# Mutating a minibinder against pmp20

The target is peroxisomal membrane associated protein 20 (pmp20) from Schizosaccharomyces pombe.

Target sequence: MVAVGSTLPKVTLWENKPEEVVEFPSQGKFIIVGVPGAFTPPCSSQVPGYIANEKQFAAKGISGIYVVAVNDVFVTKAWKKSFDGGEQSGVHFVADWNGEFTKAFDAGFDASGLLGPLRSKRYAAVVENGKVVKVFIENEVTDVDISSADKVLSSL

Starting minibinder: MKIIIEVEIPDGFVYFFVVDSPERLEELLKELMRYIKKFGVDKIEVRVRADDPEKARELAELIVRIFKELGFTNIRVEIRGNEIRVTAEL

Predicted starting complex, target first:
Amino acid sequence: MVAVGSTLPKVTLWENKPEEVVEFPSQGKFIIVGVPGAFTPPCSSQVPGYIANEKQFAAKGISGIYVVAVNDVFVTKAWKKSFDGGEQSGVHFVADWNGEFTKAFDAGFDASGLLGPLRSKRYAAVVENGKVVKVFIENEVTDVDISSADKVLSSL
Amino acid sequence: MKIIIEVEIPDGFVYFFVVDSPERLEELLKELMRYIKKFGVDKIEVRVRADDPEKARELAELIVRIFKELGFTNIRVEIRGNEIRVTAEL
Repeated sequence: MVAVGSTLPKVTLWENKPEEVVEFPSQGKFIIVGVPGAFTPPCSSQVPGYIANEKQFAAKGISGIYVVAVNDVFVTKAWKKSFDGGEQSGVHFVADWNGEFTKAFDAGFDASGLLGPLRSKRYAAVVENGKVVKVFIENEVTDVDISSADKVLSSL
Repeated sequence: MKIIIEVEIPDGFVYFFVVDSPERLEELLKELMRYIKKFGVDKIEVRVRADDPEKARELAELIVRIFKELGFTNIRVEIRGNEIRVTAEL
């Protein structure tokens, strides 16, 4: 279970292309959205809300939104492009290709029945000055409820 | 059934959950207490929204029982309609 009050795992993550490393801010507020997999219907239904509400999140002091999936960077880049406004969006589509961030963040589950041996549970985390201050965890990995953009936004 | 839960610990850190049964709520709270005890937390507030007031009373009794089993003290319960707030100290 993702721990409030904890710092983020120091594990390398990628976006856009294989040599491009993600740097999480050390100060300010940002959001991590953990998802079971790019292109899956529940994950694809969740993400548009974060894209559409970028300005509303910024008005609440959110400096960035990072969607993290246990997929490679070619998949996460293509997924971002698949959304209306995705290419122009400031939302980061982050590849945890080996699942090491997800495992270290205690957010993994065994998806061997469908997606692969390790995937991310569905969660949102608000990080403030390097610490996890709020965590939203779904009842089932296929549910989009408490971790939706609207629910997370209303908590800020 | 839908049970919306907020668990707040000192300095304003909050978990937000949704579960679909009292059994899932019990499992969740016991798991969460294992994490919380590792961090030396001495105060907890649990806020729950149930489907109706009768279910809220049932869940409040469950939460109190769980907190007593885990050694919490000064357990205070407030029920307003379908909403519950339980505070406790360790």

Every structure and binding change described here is computed by a predictive model rather than measured.

## Round 1

Should we expect valine 18 to threonine, glutamate 31 to methionine and phenylalanine 39 to leucine to boost binding?

Result: No, expect little change. On the binder's second strand, Thr18 rests against target Ile146, as the similarly shaped valine does. On its first helix, Met31 keeps the contact with target Met1, while Leu39 gives up target Ala3. The starting design remains the running best.

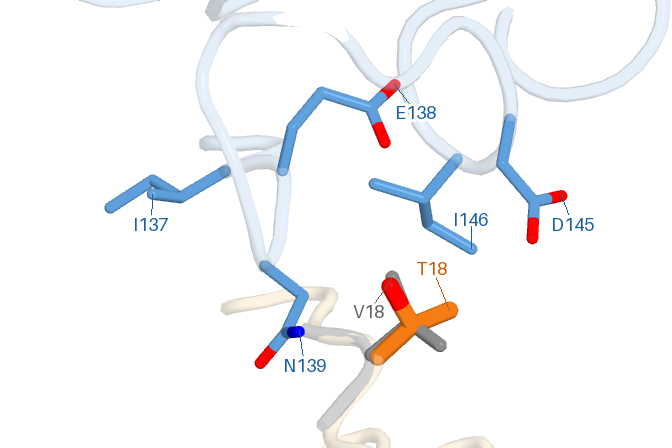
Valine 18 to threonine near target Asn139 and Ile146, with the old side chain gray, the new one orange and target residues blue. The close-ups each come from a single predicted structure, whose polar contacts are dashed; the text goes by what most predictions agree on, which may be fewer bonds.

## Round 2

Would isoleucine 4 to valine tighten or loosen the grip on the target?

Result: Neither, the model predicts. On the binder's first strand, either side chain only grazes target Ile146, so trimming a carbon probably costs little. Binder Arg24 also loses its hydrogen bonds to target Asn139, suggesting they are dispensable. The mutation is dropped.

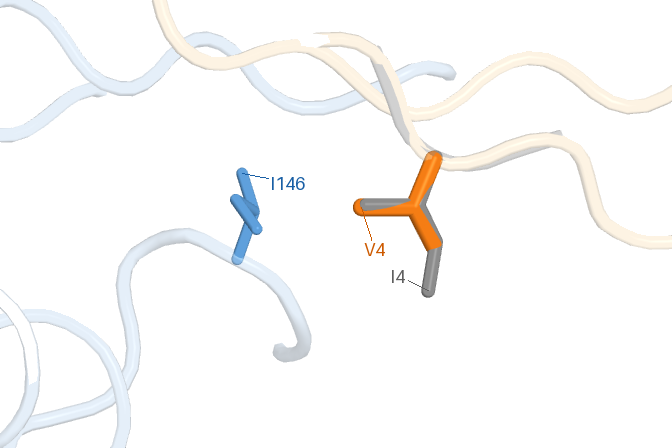
Isoleucine 4 to valine beside target Ile146.

## Round 3

Might the variant with glutamate 6 to arginine and valine 18 to threonine bind more poorly?

Result: Yes, poorer binding is expected. Binder Thr18 adds a hydrogen bond to the backbone of target Asn139, but binder Ile9 and Phe16 lose their packing against target Val4 and Lys134, respectively. Neither residue at position 6 holds a lasting contact, so the role of that charge reversal is unclear. Neither mutation is kept.

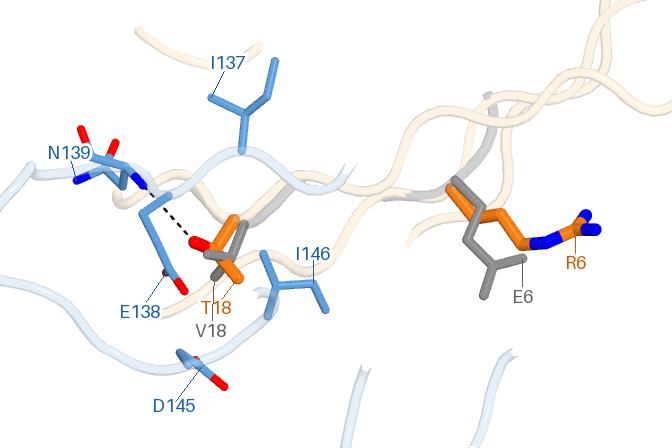
Valine 18 to threonine and glutamate 6 to arginine, with target Asn139 and Ile146.

## Round 4

With leucine 32 to phenylalanine and phenylalanine 39 to leucine, is the binder stronger or weaker than the running best?

Result: Neither; predicted binding is about equal. Binder Phe32 takes over leucine's contact with target Met1, and Leu39 again lets go of target Ala3. The helix appears tolerant of these hydrophobic swaps, and the starting design stays.

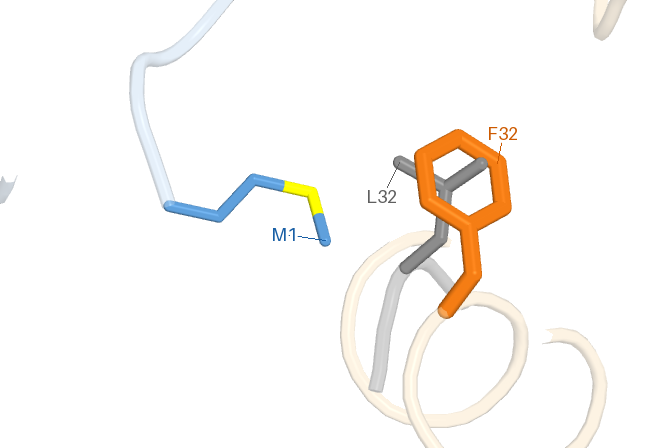
Leucine 32 to phenylalanine beside target Met1.

## Round 5

Should we expect a boost from isoleucine 4 to glutamate and valine 18 to threonine?

Result: Yes, a slight one is predicted. Where isoleucine skims target Ile146, binder Glu4 forms a salt bridge with target Lys151, though it also sits near the target's negative Asp145. Binder Thr18 trades valine's packing on Ile146 for light contact along the surrounding target loop. The salt bridge may outweigh the repulsion, but neither mutation is tested alone. Both enter the running best.

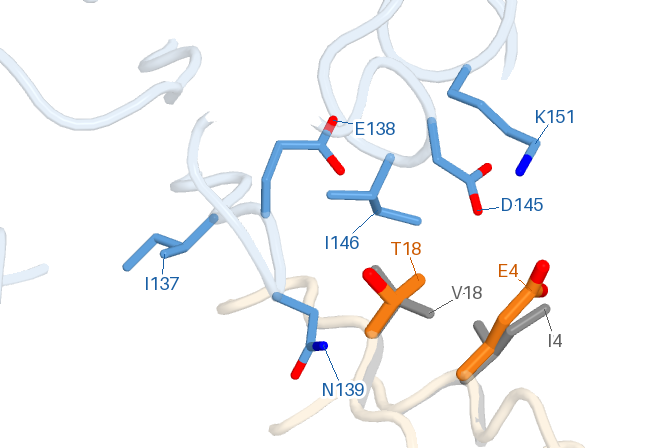
Isoleucine 4 to glutamate and valine 18 to threonine, with target Asp145, Ile146 and Lys151.

## Round 6

Would glutamate 4 to isoleucine and phenylalanine 39 to tryptophan tighten or loosen the grip?

Result: Loosen it sharply, according to the prediction. Restoring binder Ile4 removes the salt bridge to target Lys151. Binder Phe39 has no stable contact in the running best, whereas Trp39 presses against target Ala3 and Val4, and binder Tyr35 loses its hold on Ala3. The bulky ring may crowd this corner. Both mutations are discarded.

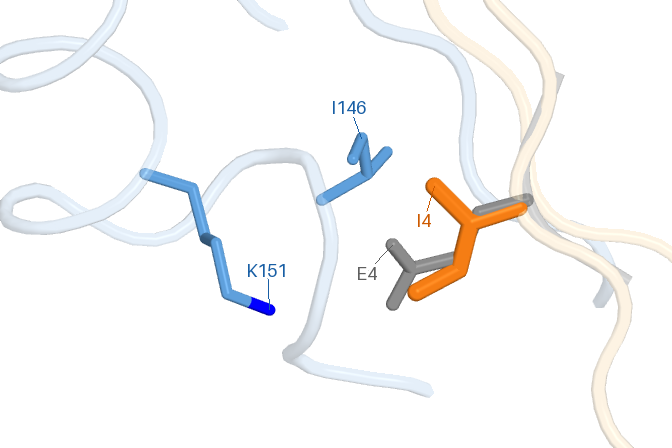
Glutamate 4 to isoleucine near target Ile146 and Lys151.

## Round 7

Might glutamate 4 to isoleucine with valine 14 to glutamate make binding poorer?

Result: No; better binding is expected. Binder Glu14 keeps the backbone hydrogen bonds to target Val133 and Val135 and adds a salt bridge to Lys134 between them, a plausible source of the gain. Binder Ile4 again gives up the bridge to target Lys151, which makes tryptophan the likelier culprit in round 6. Both mutations carry forward.

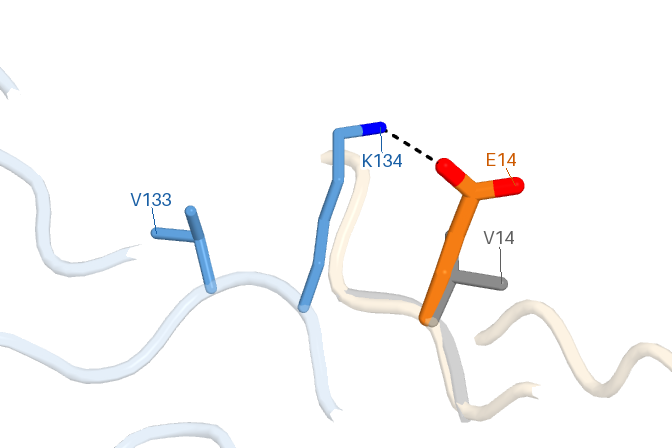
Valine 14 to glutamate beside target Val133 and Lys134.

## Round 8

Which better describes the variant with glutamate 14 to serine and phenylalanine 16 to tryptophan: stronger than the running best, or weaker?

Result: Much weaker, as modelled. The backbone pairing survives, but binder Ser14 cannot form the salt bridge to target Lys134. Binder Phe16 nestles among target Lys134, Phe136, Ile146 and Ser155, while Trp16 retains only Phe136, suggesting that the larger ring fits badly. Either loss could matter, and neither mutation is kept.

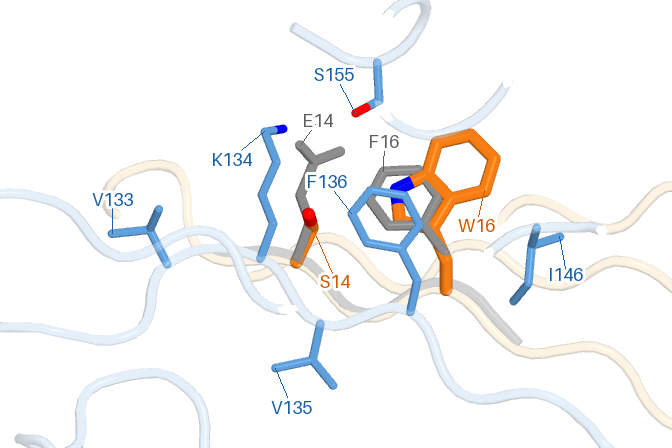
Glutamate 14 to serine and phenylalanine 16 to tryptophan, with target Lys134, Phe136, Ile146 and Ser155.

## Round 9

Should we expect glutamate 14 to valine, threonine 18 to valine and phenylalanine 39 to leucine to improve binding?

Result: No, expect a slight decline. Binder Val14 loses the salt bridge to target Lys134, apparently with little to compensate. Binder Val18 meets target Ile146 just as threonine does, and Leu39 gains only a glancing contact with target Val4. The running best is unchanged.

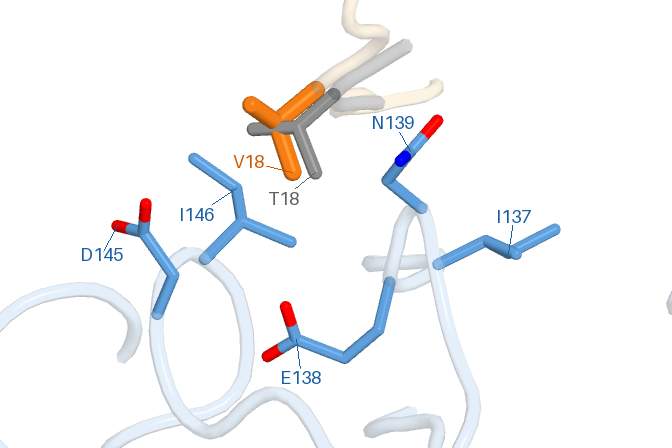
Threonine 18 to valine near target Asn139 and Ile146.

## Round 10

Would glutamate 14 to valine, phenylalanine 16 to tyrosine and phenylalanine 39 to leucine tighten or loosen the grip?

Result: Tighten it slightly, the model predicts. The salt bridge goes again, but binder Tyr16 hydrogen bonds to target Lys134 while preserving phenylalanine's packing. Binder Leu39 just brushes target Val4. This design differs from round 9 only in having Tyr16 and Thr18, so one or both hydroxyl groups probably make the difference. All three mutations are kept.

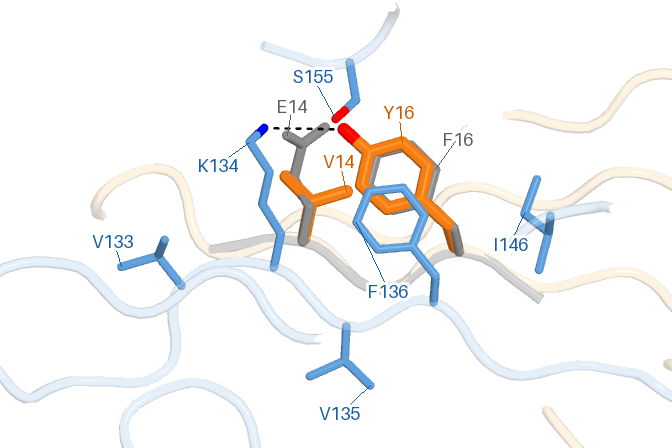
Phenylalanine 16 to tyrosine and glutamate 14 to valine, with target Lys134, Phe136 and Ser155.

## Round 11

Might isoleucine 4 to tyrosine, tyrosine 15 to tryptophan and tyrosine 16 to phenylalanine give poorer binding?

Result: No; similar binding is expected. Binder Tyr4 lies against target Asp145 and Ile146 and hydrogen bonds to the aspartate. However, binder Trp15 loses tyrosine's packing with target Met1 and Val135 and its hydrogen bond to target Val4, while binder Phe16 cannot hydrogen bond to target Lys134. Gains and losses may cancel, and the running best stands.

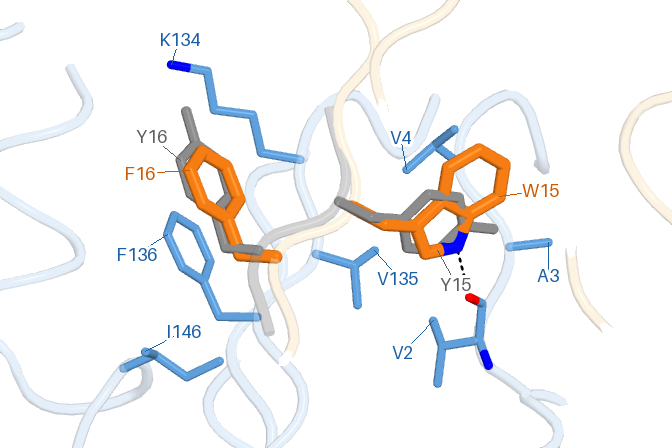
Tyrosine 15 to tryptophan and tyrosine 16 to phenylalanine, with target Val4, Lys134, Val135 and Phe136.

## Round 12

Does leucine 39 to arginine make a stronger binder than the running best, or a weaker one?

Result: Neither; the two are predicted to bind about equally. Binder Arg39 replaces a faint touch on target Val4 with a hydrogen bond to its backbone. Meanwhile, binder Tyr15 loses its hydrogen bond to target Val2, and Phe13 and Thr18 shed some packing, perhaps offsetting the gain. Leucine stays.

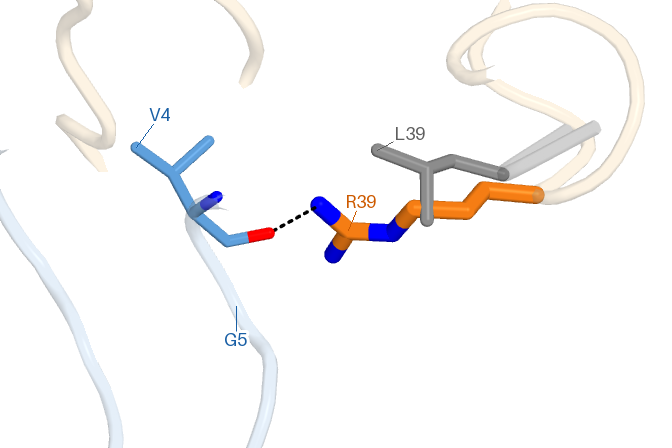
Leucine 39 to arginine near target Val4 and Gly5.

## Round 13

Should we expect glutamate 6 to tyrosine, tyrosine 16 to phenylalanine and leucine 32 to phenylalanine to boost binding?

Result: No, expect a steep decline. The model cannot place this binder reliably, so contacts cannot explain the drop. Binder Phe16 and Phe32 each appear in earlier variants that hold level, whereas both variants that replace Glu6 fare worse. That casts suspicion on position 6 without isolating it. All three mutations are dropped.

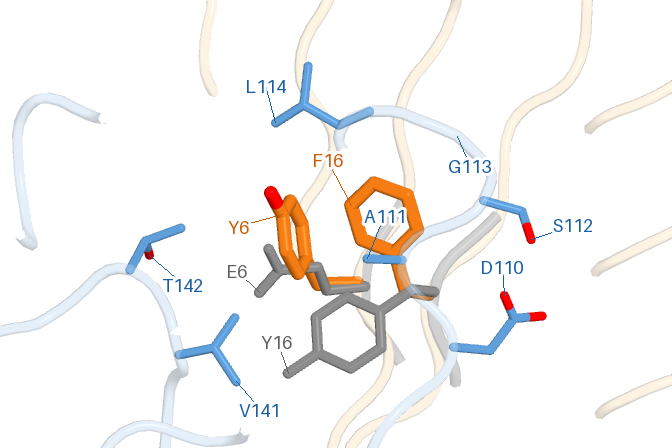
Tyrosine 16 to phenylalanine and glutamate 6 to tyrosine, with the old binder overlaid on the new pose near target Asp110, Leu114 and Val141.

## Round 14

Would isoleucine 4 to tyrosine and phenylalanine 13 to tyrosine tighten or loosen the grip?

Result: Tighten it, by the model's prediction. Binder Tyr4 again turns a marginal contact into packing against target Asp145 and Ile146, with a hydrogen bond to Asp145. Binder Tyr13 covers the same patch as phenylalanine: target Val4, Gly5, Val132 and Val133. Elsewhere, binder Thr18 gains a hydrogen bond to the backbone of target Asn139, and Tyr16 slips off target Ile146.

Unlike in round 11, Tyr4 arrives with Tyr15 and Tyr16 intact, which may let its contacts pay off, though Tyr13 could also contribute. Both mutations are kept.

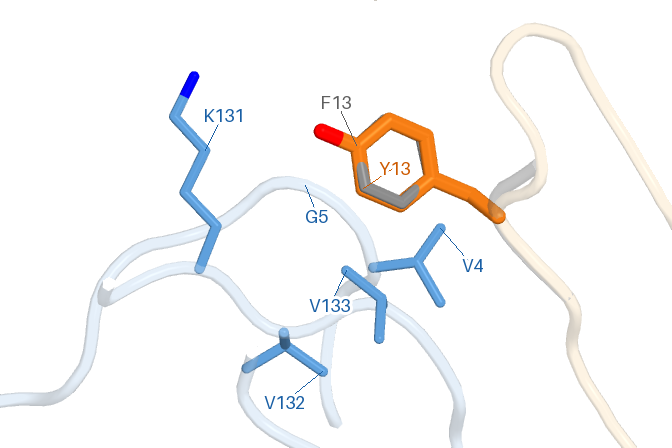
Phenylalanine 13 to tyrosine beside target Val4, Gly5, Val132 and Val133.

## What pmp20 wants from a binder

Round 14 gives the best design overall, predicted to bind far better than the start. It differs from the starting binder at Tyr4, Tyr13, Tyr16, Thr18 and Leu39, and its interface is modelled with confidence.

Final sequence: MKIYIEVEIPDGYVYYFTVDSPERLEELLKELMRYIKKLGVDKIEVRVRADDPEKARELAELIVRIFKELGFTNIRVEIRGNEIRVTAEL

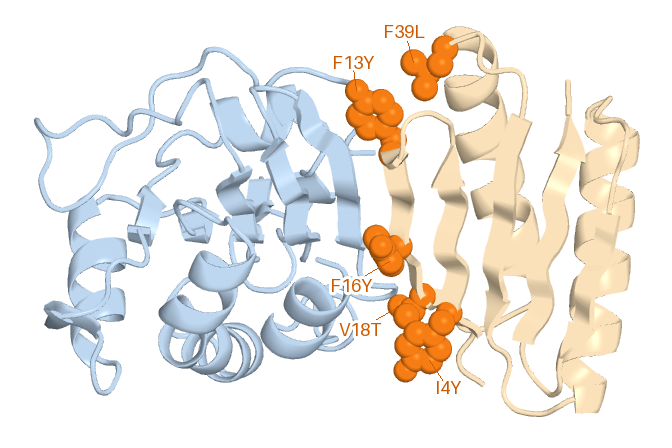
The final complex, with the target pale blue, the binder pale orange and side chains that differ from the start as orange spheres.

The predictions favor a binder strand whose backbone, at positions 14 and 16, pairs with target Val133, Val135 and Ile137. Aromatic side chains surround this pairing: binder Tyr13 and Tyr15 span the target's N-terminal loop and strand, Phe17 meets target Met1 and Ile137, and Tyr16 rests on target Phe136. From the helix, binder Glu31 and Tyr35 also hold the target's N-terminus.

They also favor polar partners beside that core. Target Lys134 seems to welcome either glutamate at binder position 14 or tyrosine at 16. The target loop bearing Asn139, Asp145 and Ile146 appears to suit side chains that both pack and hydrogen bond, such as binder Tyr4 and Thr18.

The predictions caution against tryptophan at binder positions 16 and 39, serine at 14, and replacing Glu6, although each warning comes from mutations tested in combination.